# Side-chain swaps in a minibinder against a DUF1440 domain-containing protein

The target is a DUF1440 domain-containing protein from Thermomicrobia.

Target sequence: MNPIVRGALAGTAATGFMSIAMAAGRATGLLGKPPPKHITERVEEEAGVRHKLSEPAFLSSWLLAHVGYGAGAGALFGLGRRLLPSSDITAGLLYGGLVWSVSYLGLMPGLKLYPWPDEDQPSRQGVMIAAHAVYGVALALIDRRLGGEEPRARMR

Starting binder: DLRAILKIIITSFIIVHKVEVEPAKNYDPDAPDGDDNPDGVKTIEDAKKVTEDLEAVIAALEAALAAL

Co-folded model of the target and the binder:
Amino acid sequence: MNPIVRGALAGTAATGFMSIAMAAGRATGLLGKPPPKHITERVEEEAGVRHKLSEPAFLSSWLLAHVGYGAGAGALFGLGRRLLPSSDITAGLLYGGLVWSVSYLGLMPGLKLYPWPDEDQPSRQGVMIAAHAVYGVALALIDRRLGGEEPRARMR
Amino acid sequence: DLRAILKIIITSFIIVHKVEVEPAKNYDPDAPDGDDNPDGVKTIEDAKKVTEDLEAVIAALEAALAAL
């Protein structure tokens, strides 16, 4: 399997686990409004389409954007896997931290889609860092699992 | 495999929808608005509609999961 496709599929599945961790944070009151929901809402408001979406349609749109972002980051993981430590757990934790850092210390605040982390609630960012660790570890393990199907083809 | 990935995603969507419907189910028109309130929920009638729509989506997702 192509490393980009392998990483994208692993990132899709890993986003599911991340979303469950975030849902636990929201149910306990630690997360509040999920950052992907806020970010997607801002994008849809800037595009002039938010007011056209029912709450169920909006929920679907932000979950799909969330999964798409996770699949994209997963594709980059698959492409760059060899640049990371050989341990799947270590590589996953490092990459999850990198994705959180790039997203919340640069991209989203720089595009004015989300506040800087020191302007956000500490508990929300704590949950998000933990959720990105879940994502990164799940990503690395699932990517390894999917890559285990490739060595047979190479041996021939 | 793709079936396992779909099961994970649909399960996560079900869980997120179940958590996200709670503010609408517990809507209190006398409480201050907070980050958890959906933008379009200003009345008990709005909250009922949102709750019904989200529960219908949850049911559809549960049916899709059972079909996998």

All structures and outcomes here are computed, and none has been confirmed by experiment.

## 1. Positions 2 and 15

The binder's first helix receives two swaps, L to M at position 2 and I to F at position 15. L2 makes no stable contact, while I15 rests against the target's I20. Think of the pair as a large downgrade to predicted binding. M2 grazes the target's L9 and F15 adds its A23, but binder H17 and E20 leave target L59, and E20 loses its salt bridge to target K37. The bulky ring may displace the helix.

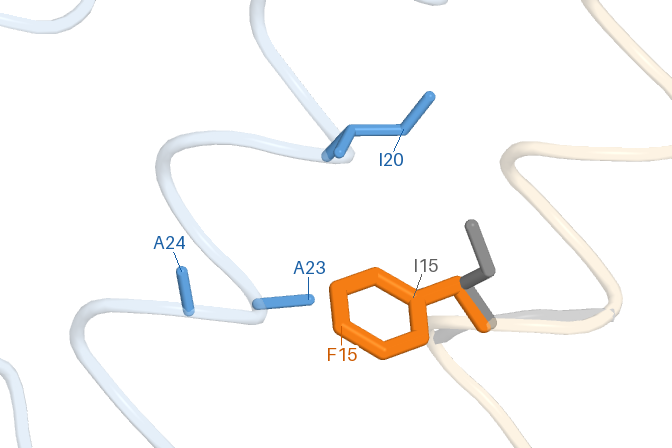
I to F at position 15 beside target I20, A23 and A24, with the old side chain gray, the new one orange and target residues blue. Only one of the repeated predictions is pictured each time, with dashes for its possible hydrogen bonds; the description keeps to bonds found in a majority of the models.

## 2. Positions 9 and 19

This mutant carries I to V at position 9, which contacts target T12, and V to L at position 19, which contacts target R26. Judged against the best design so far, still the starting binder, its predicted hold is looser. V9 keeps its partner and L19 adds target A23, but binder E20 parts from target K37 and W62. The longer leucine may unsettle its neighbour.

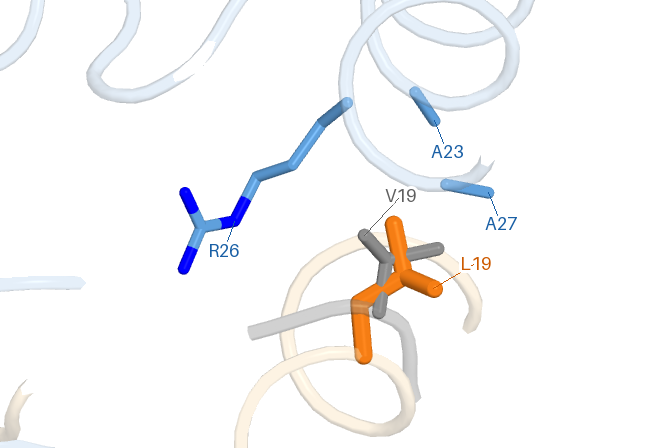
V to L at position 19, with target A23, R26 and A27.

## 3. Positions 2 and 38

L to M at position 2 returns, with P to D at loop position 38. Neither original residue touches the target consistently. The target is predicted to associate about as readily with this mutant as with the starting binder, which is retained. M2 meets target L9, and D38 forms salt bridges with target R26 and K37. Exposed charge pairs may barely repay the cost of shedding water. Methionine's apparent tolerance here points suspicion at F15 in the first mutant.

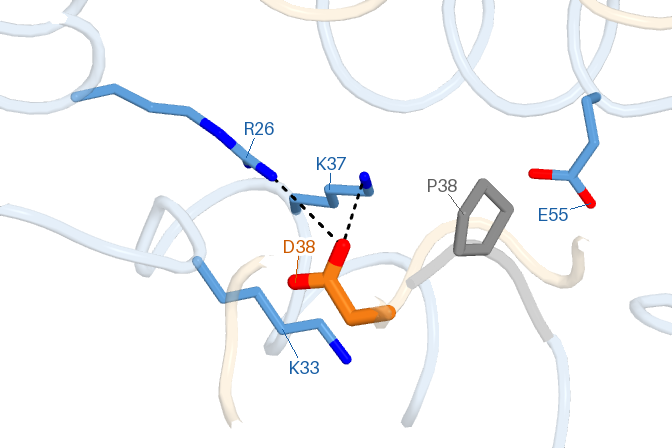
P to D at position 38, with target R26, K33 and K37.

## 4. Positions 16 and 20

The swaps are V to I at position 16 and E to W at position 20. V16 lies against target W62 and L63, while E20 touches target L59 and W62 and pairs with R26 and K37. Together they amount to a large downgrade in predicted binding. The mutant cannot be placed reliably on the target, so crowding and lost charge pairing are only possible explanations.

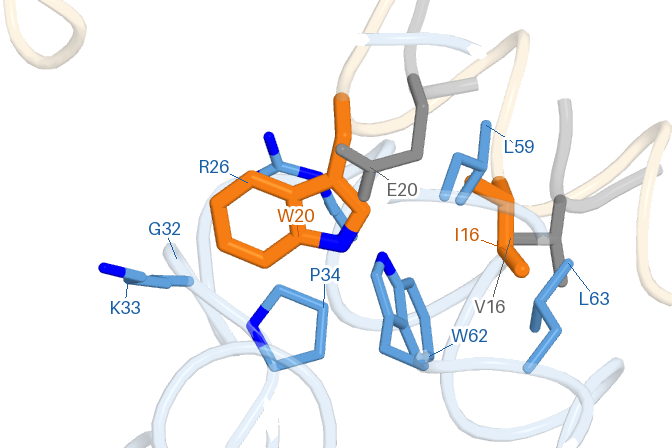
E to W at position 20 and V to I at position 16, overlaid on the earlier pose near target R26, W62 and L63.

## 5. Positions 23 and 44

Here the binder takes P to K at position 23, which only brushes target R26, and I to P at position 44, in the second helix and without lasting target contact. Against the best design so far, the predicted hold is firmer, and both swaps are carried forward.

K23 lies along target R26 and A27 and hydrogen-bonds to the R26 backbone, despite the nearby like charge. Binder D35 gains a hydrogen bond to the target's K33 backbone, and D39 replaces E20 as the partner of target K37. Lysine's reach plausibly helps, although P44, still without contacts, could contribute by shaping the binder.

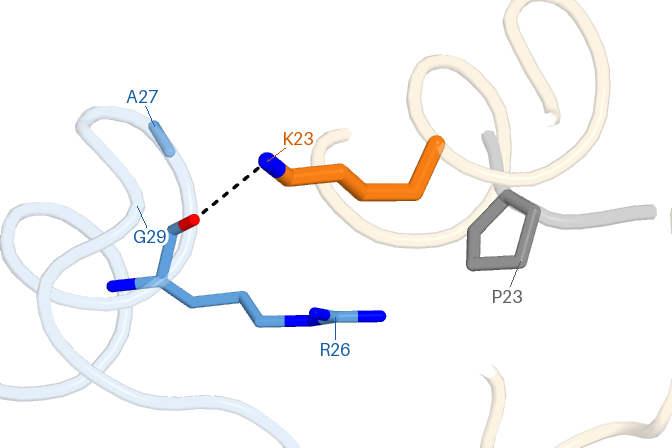
P to K at position 23, with target R26, A27 and G29.

## 6. Positions 19 and 20

V to T at position 19 accompanies E to Y at position 20. V19 now touches target R26 and A27, and E20 forms a salt bridge with R26. The target is expected to associate less readily with this mutant than with the best design so far. T19 hydrogen-bonds to target R26, and Y20 contacts R26, L59 and W62. These gains apparently fail to offset losing E20's charge and binder K23's bond to the R26 backbone.

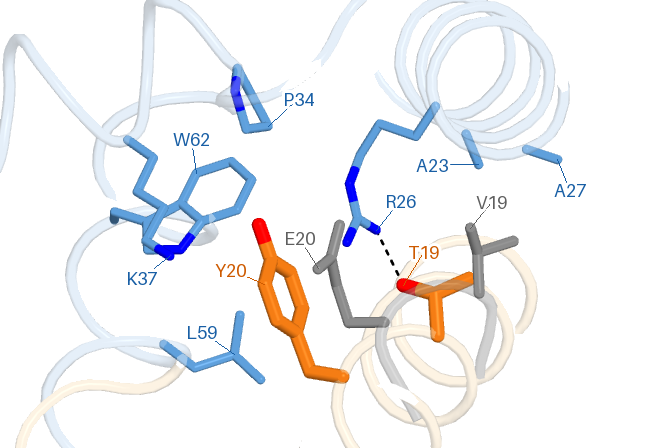
E to Y at position 20 and V to T at position 19, with target R26, L59 and W62.

## 7. Positions 9 and 36

This mutant combines I to L at position 9, which touches target T12, T15 and V67, with D to Y at loop position 36, which grazes target Q121. Think of the pair as neutral for predicted binding; neither is kept. L9 retains only V67, while the backbone of Y36 hydrogen-bonds to target R26 and binder D39 pairs with target R50. Gains in the loop may cancel poorer helix packing.

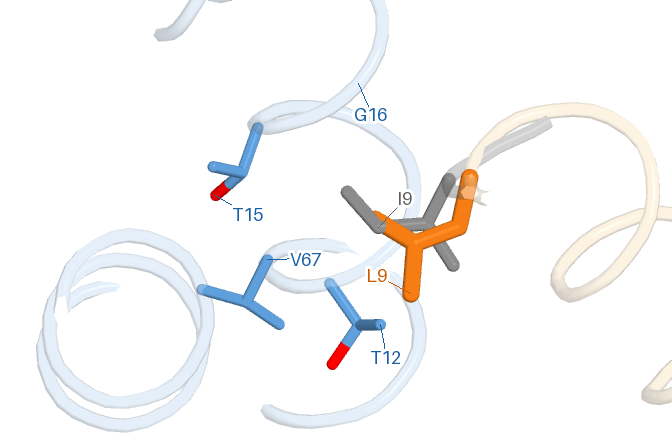
I to L at position 9, with target T12, T15 and V67.

## 8. Positions 31 and 36

The loop receives A to G at position 31, which has no regular target partner, and D to G at position 36, which skims target Q121. Relative to the best design so far, the predicted hold is firmer, and both glycines are carried forward.

G31 makes no stable contact, but the G36 backbone hydrogen-bonds to target R26, and binder D39 pairs with target R50. Both contacts also appeared with tyrosine, so removing aspartate may be what lets the loop settle, this time with I9 intact. Added flexibility from either glycine could also help.

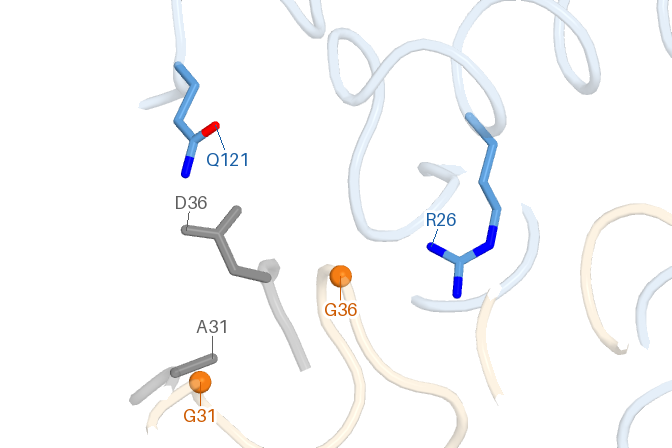
D to G at position 36 and A to G at position 31, with target R26 and Q121.

## 9. Positions 8 and 35

The swaps are I to Q at position 8 and D to E at position 35. I8 sits against target A13 and F17; D35 hydrogen-bonds to target R26 and K33 and pairs with R124. This mutant is predicted to associate less readily than the best design so far. E35 preserves those interactions, while Q8 bonds to the target's A13 backbone and binder I9 leaves target V67. A polar amide probably suits this hydrophobic patch poorly, though the longer acid may share responsibility.

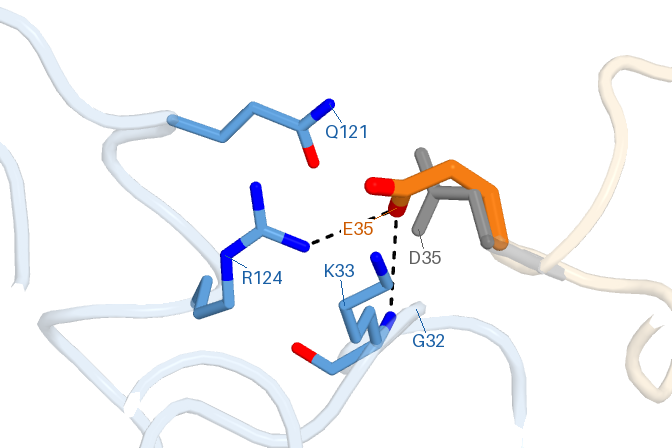
D to E at position 35, with target K33 and R124.

## 10. Positions 5 and 12

I to V at position 5 is joined by S to D at position 12. I5 covers target L9, T12 and A13, and S12 fits against target G16 and I20. Think of these swaps as a large downgrade to predicted binding. V5 loses L9, and D12 loses I20. Burying an unpaired charge between tightly packed helices is a likely cost, perhaps compounded by valine's shorter reach.

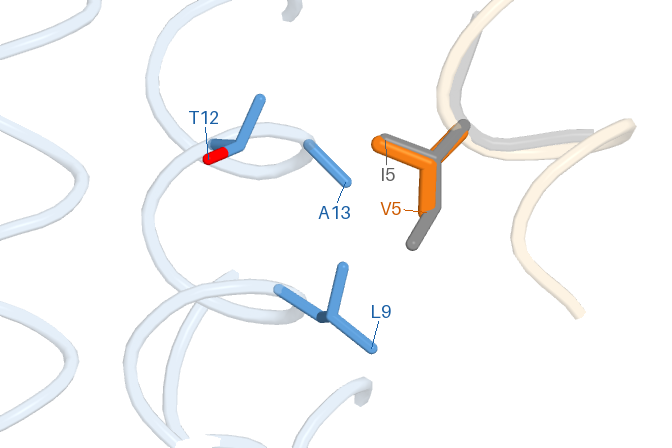
I to V at position 5, with target L9, T12 and A13.

## 11. Positions 37 and 39

The loop takes N to A at position 37, which lightly touches target R26, and D to E at position 39, which forms salt bridges with target K37 and R50. Compared with the best design so far, the modelled hold is looser. A37 still grazes R26, while E39 trades both partners for target K33 and remains near the target's acidic E41 and E55. The extra methylene may misplace the charge.

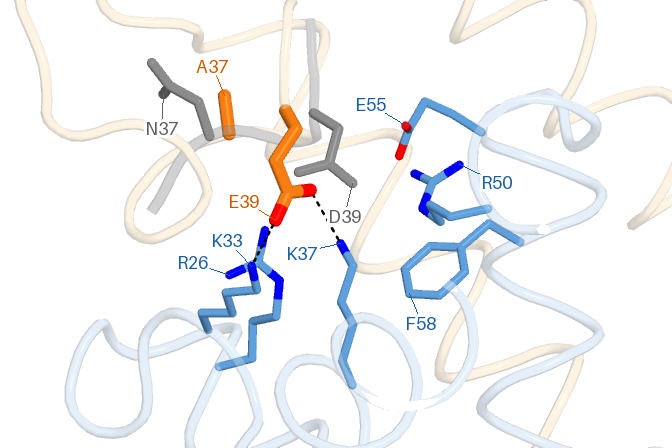
D to E at position 39 and N to A at position 37, with target K33, K37, R50 and E55.

## 12. Positions 13 and 34

This mutant has F to W at position 13, nestled against target L63, L64 and V67, and G to K at position 34, which brushes target K33 and K37. It is expected to associate less readily than the best design so far. W13 and binder I9 both lose target V67, K34 finds no steady partner, and binder D35 releases the target's K33 backbone. Tryptophan may be too large, and lysine may be repelled by the target's lysines.

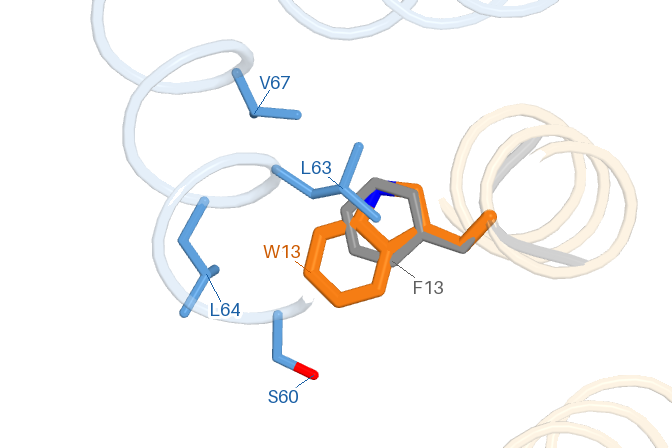
F to W at position 13, with target L63, L64 and V67.

## 13. Positions 20 and 23

The swaps are E to D at position 20, paired with target R26, and K to S at position 23, which contacts target A27 and bonds to the R26 backbone. They represent a large downgrade to predicted binding. D20 keeps the salt bridge, but S23 scarcely reaches R26. Binder D35 loses both hydrogen bonds and D39 loses target R50, suggesting that the longer side chains also help position the loop.

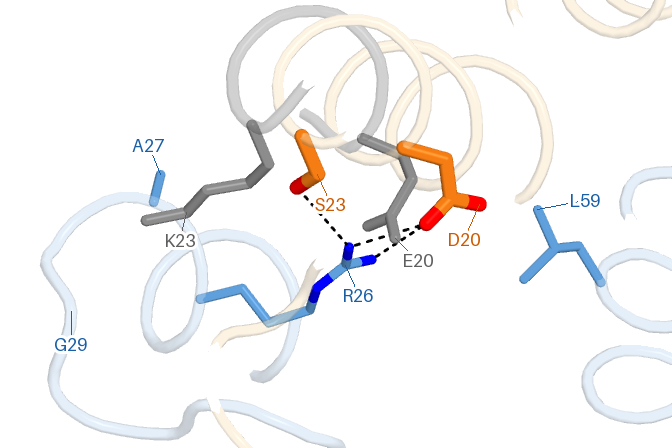
K to S at position 23 and E to D at position 20, with target R26 and A27.

## 14. Positions 19 and 54

V to K at position 19 comes with L to K at position 54. V19 rests on target R26 and A27, while L54, in the second helix, grazes target L59. Beside the best design so far, the predicted hold is far looser. No dependable bound arrangement emerges. Repulsion between K19 and target R26 is plausible, as is disruption of the binder's own packing by K54.

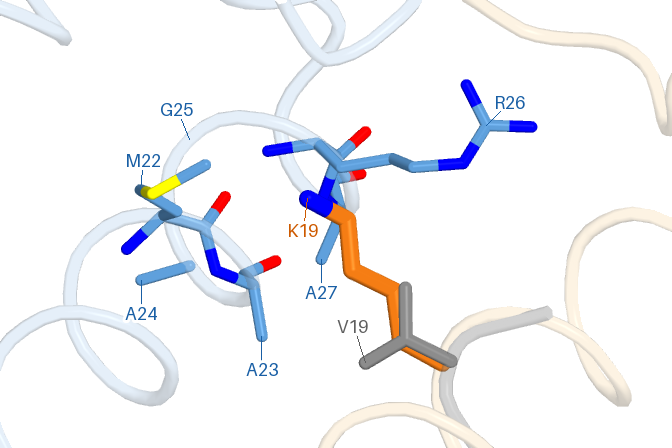
V to K at position 19, overlaid on the earlier pose near target A23, R26 and A27.

## 15. Positions 38 and 54

Here the swaps are P to F at position 38 and L to M at position 54, whose original residues just reach target R26 and L59, respectively. The mutant is predicted to associate less readily than the best design so far. F38 contacts target E55, and M54 contacts target P56 and L59. The loop's backbone bonds to target R26 shift from binder D35 and G36 to G34, perhaps a less favorable arrangement.

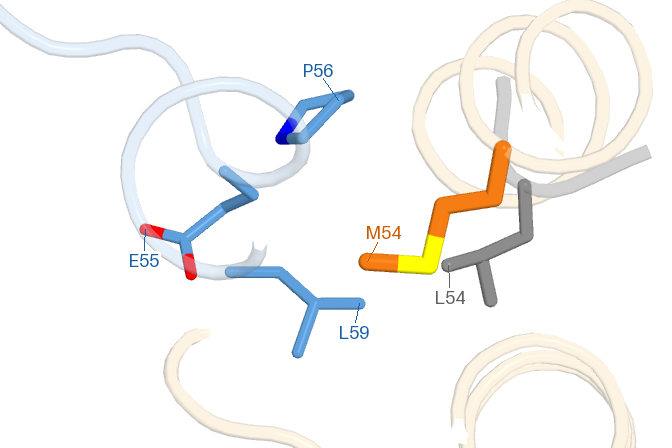
L to M at position 54, with target E55, P56 and L59.

## 16. Positions 23 and 35

K to Y at position 23 is combined with D to R at position 35. K23 engages target R26 and A27, and D35 engages target R26, K33 and R124. Think of the pair as a large downgrade to predicted binding. Y23 keeps the bond to the R26 backbone but loses A27. R35 loses the K33 bond and the R124 salt bridge, so reversing charge near these basic residues is a likely cost.

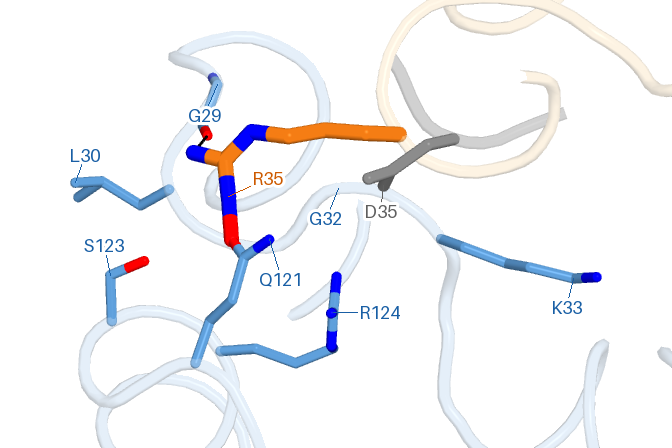
D to R at position 35, with target K33, Q121 and R124.

## What the predictions favor

The best design overall is the eighth mutant, with far stronger predicted binding than the starting binder and a confidently modelled interface. It carries P to K at position 23, A to G at position 31, D to G at position 36 and I to P at position 44.

Final binder: DLRAILKIIITSFIIVHKVEVEKAKNYDPDGPDGDGNPDGVKTPEDAKKVTEDLEAVIAALEAALAAL

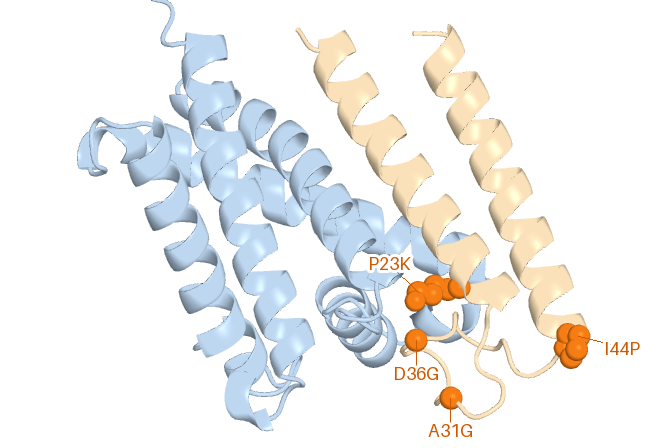
The final complex, with the target pale blue, the binder pale orange and side chains that differ from the start as orange spheres.

Because swaps came in pairs, individual preferences remain inferences. The predictions favor a closely fitted hydrophobic face on the binder's first helix: I5, I8 and I9 against the target's stretch from L9 to F17, small uncharged S12 against G16, I15 against I20, and F13 and V16 against L63.

Around target R26, they favor compact V19, acidic E20 and long K23. In the binder's loop, they favor glycines at 31, 34 and 36, with aspartates at 35 and 39 to meet target R124, K37 and R50.

They discourage larger rings at binder positions 13, 15 and 20, polar groups at 8 and 19, charge at 12, shortening at 23 and positive charge at 34 or 35. Extra contacts appear to offer little when they disturb the helix packing or the network around target R26.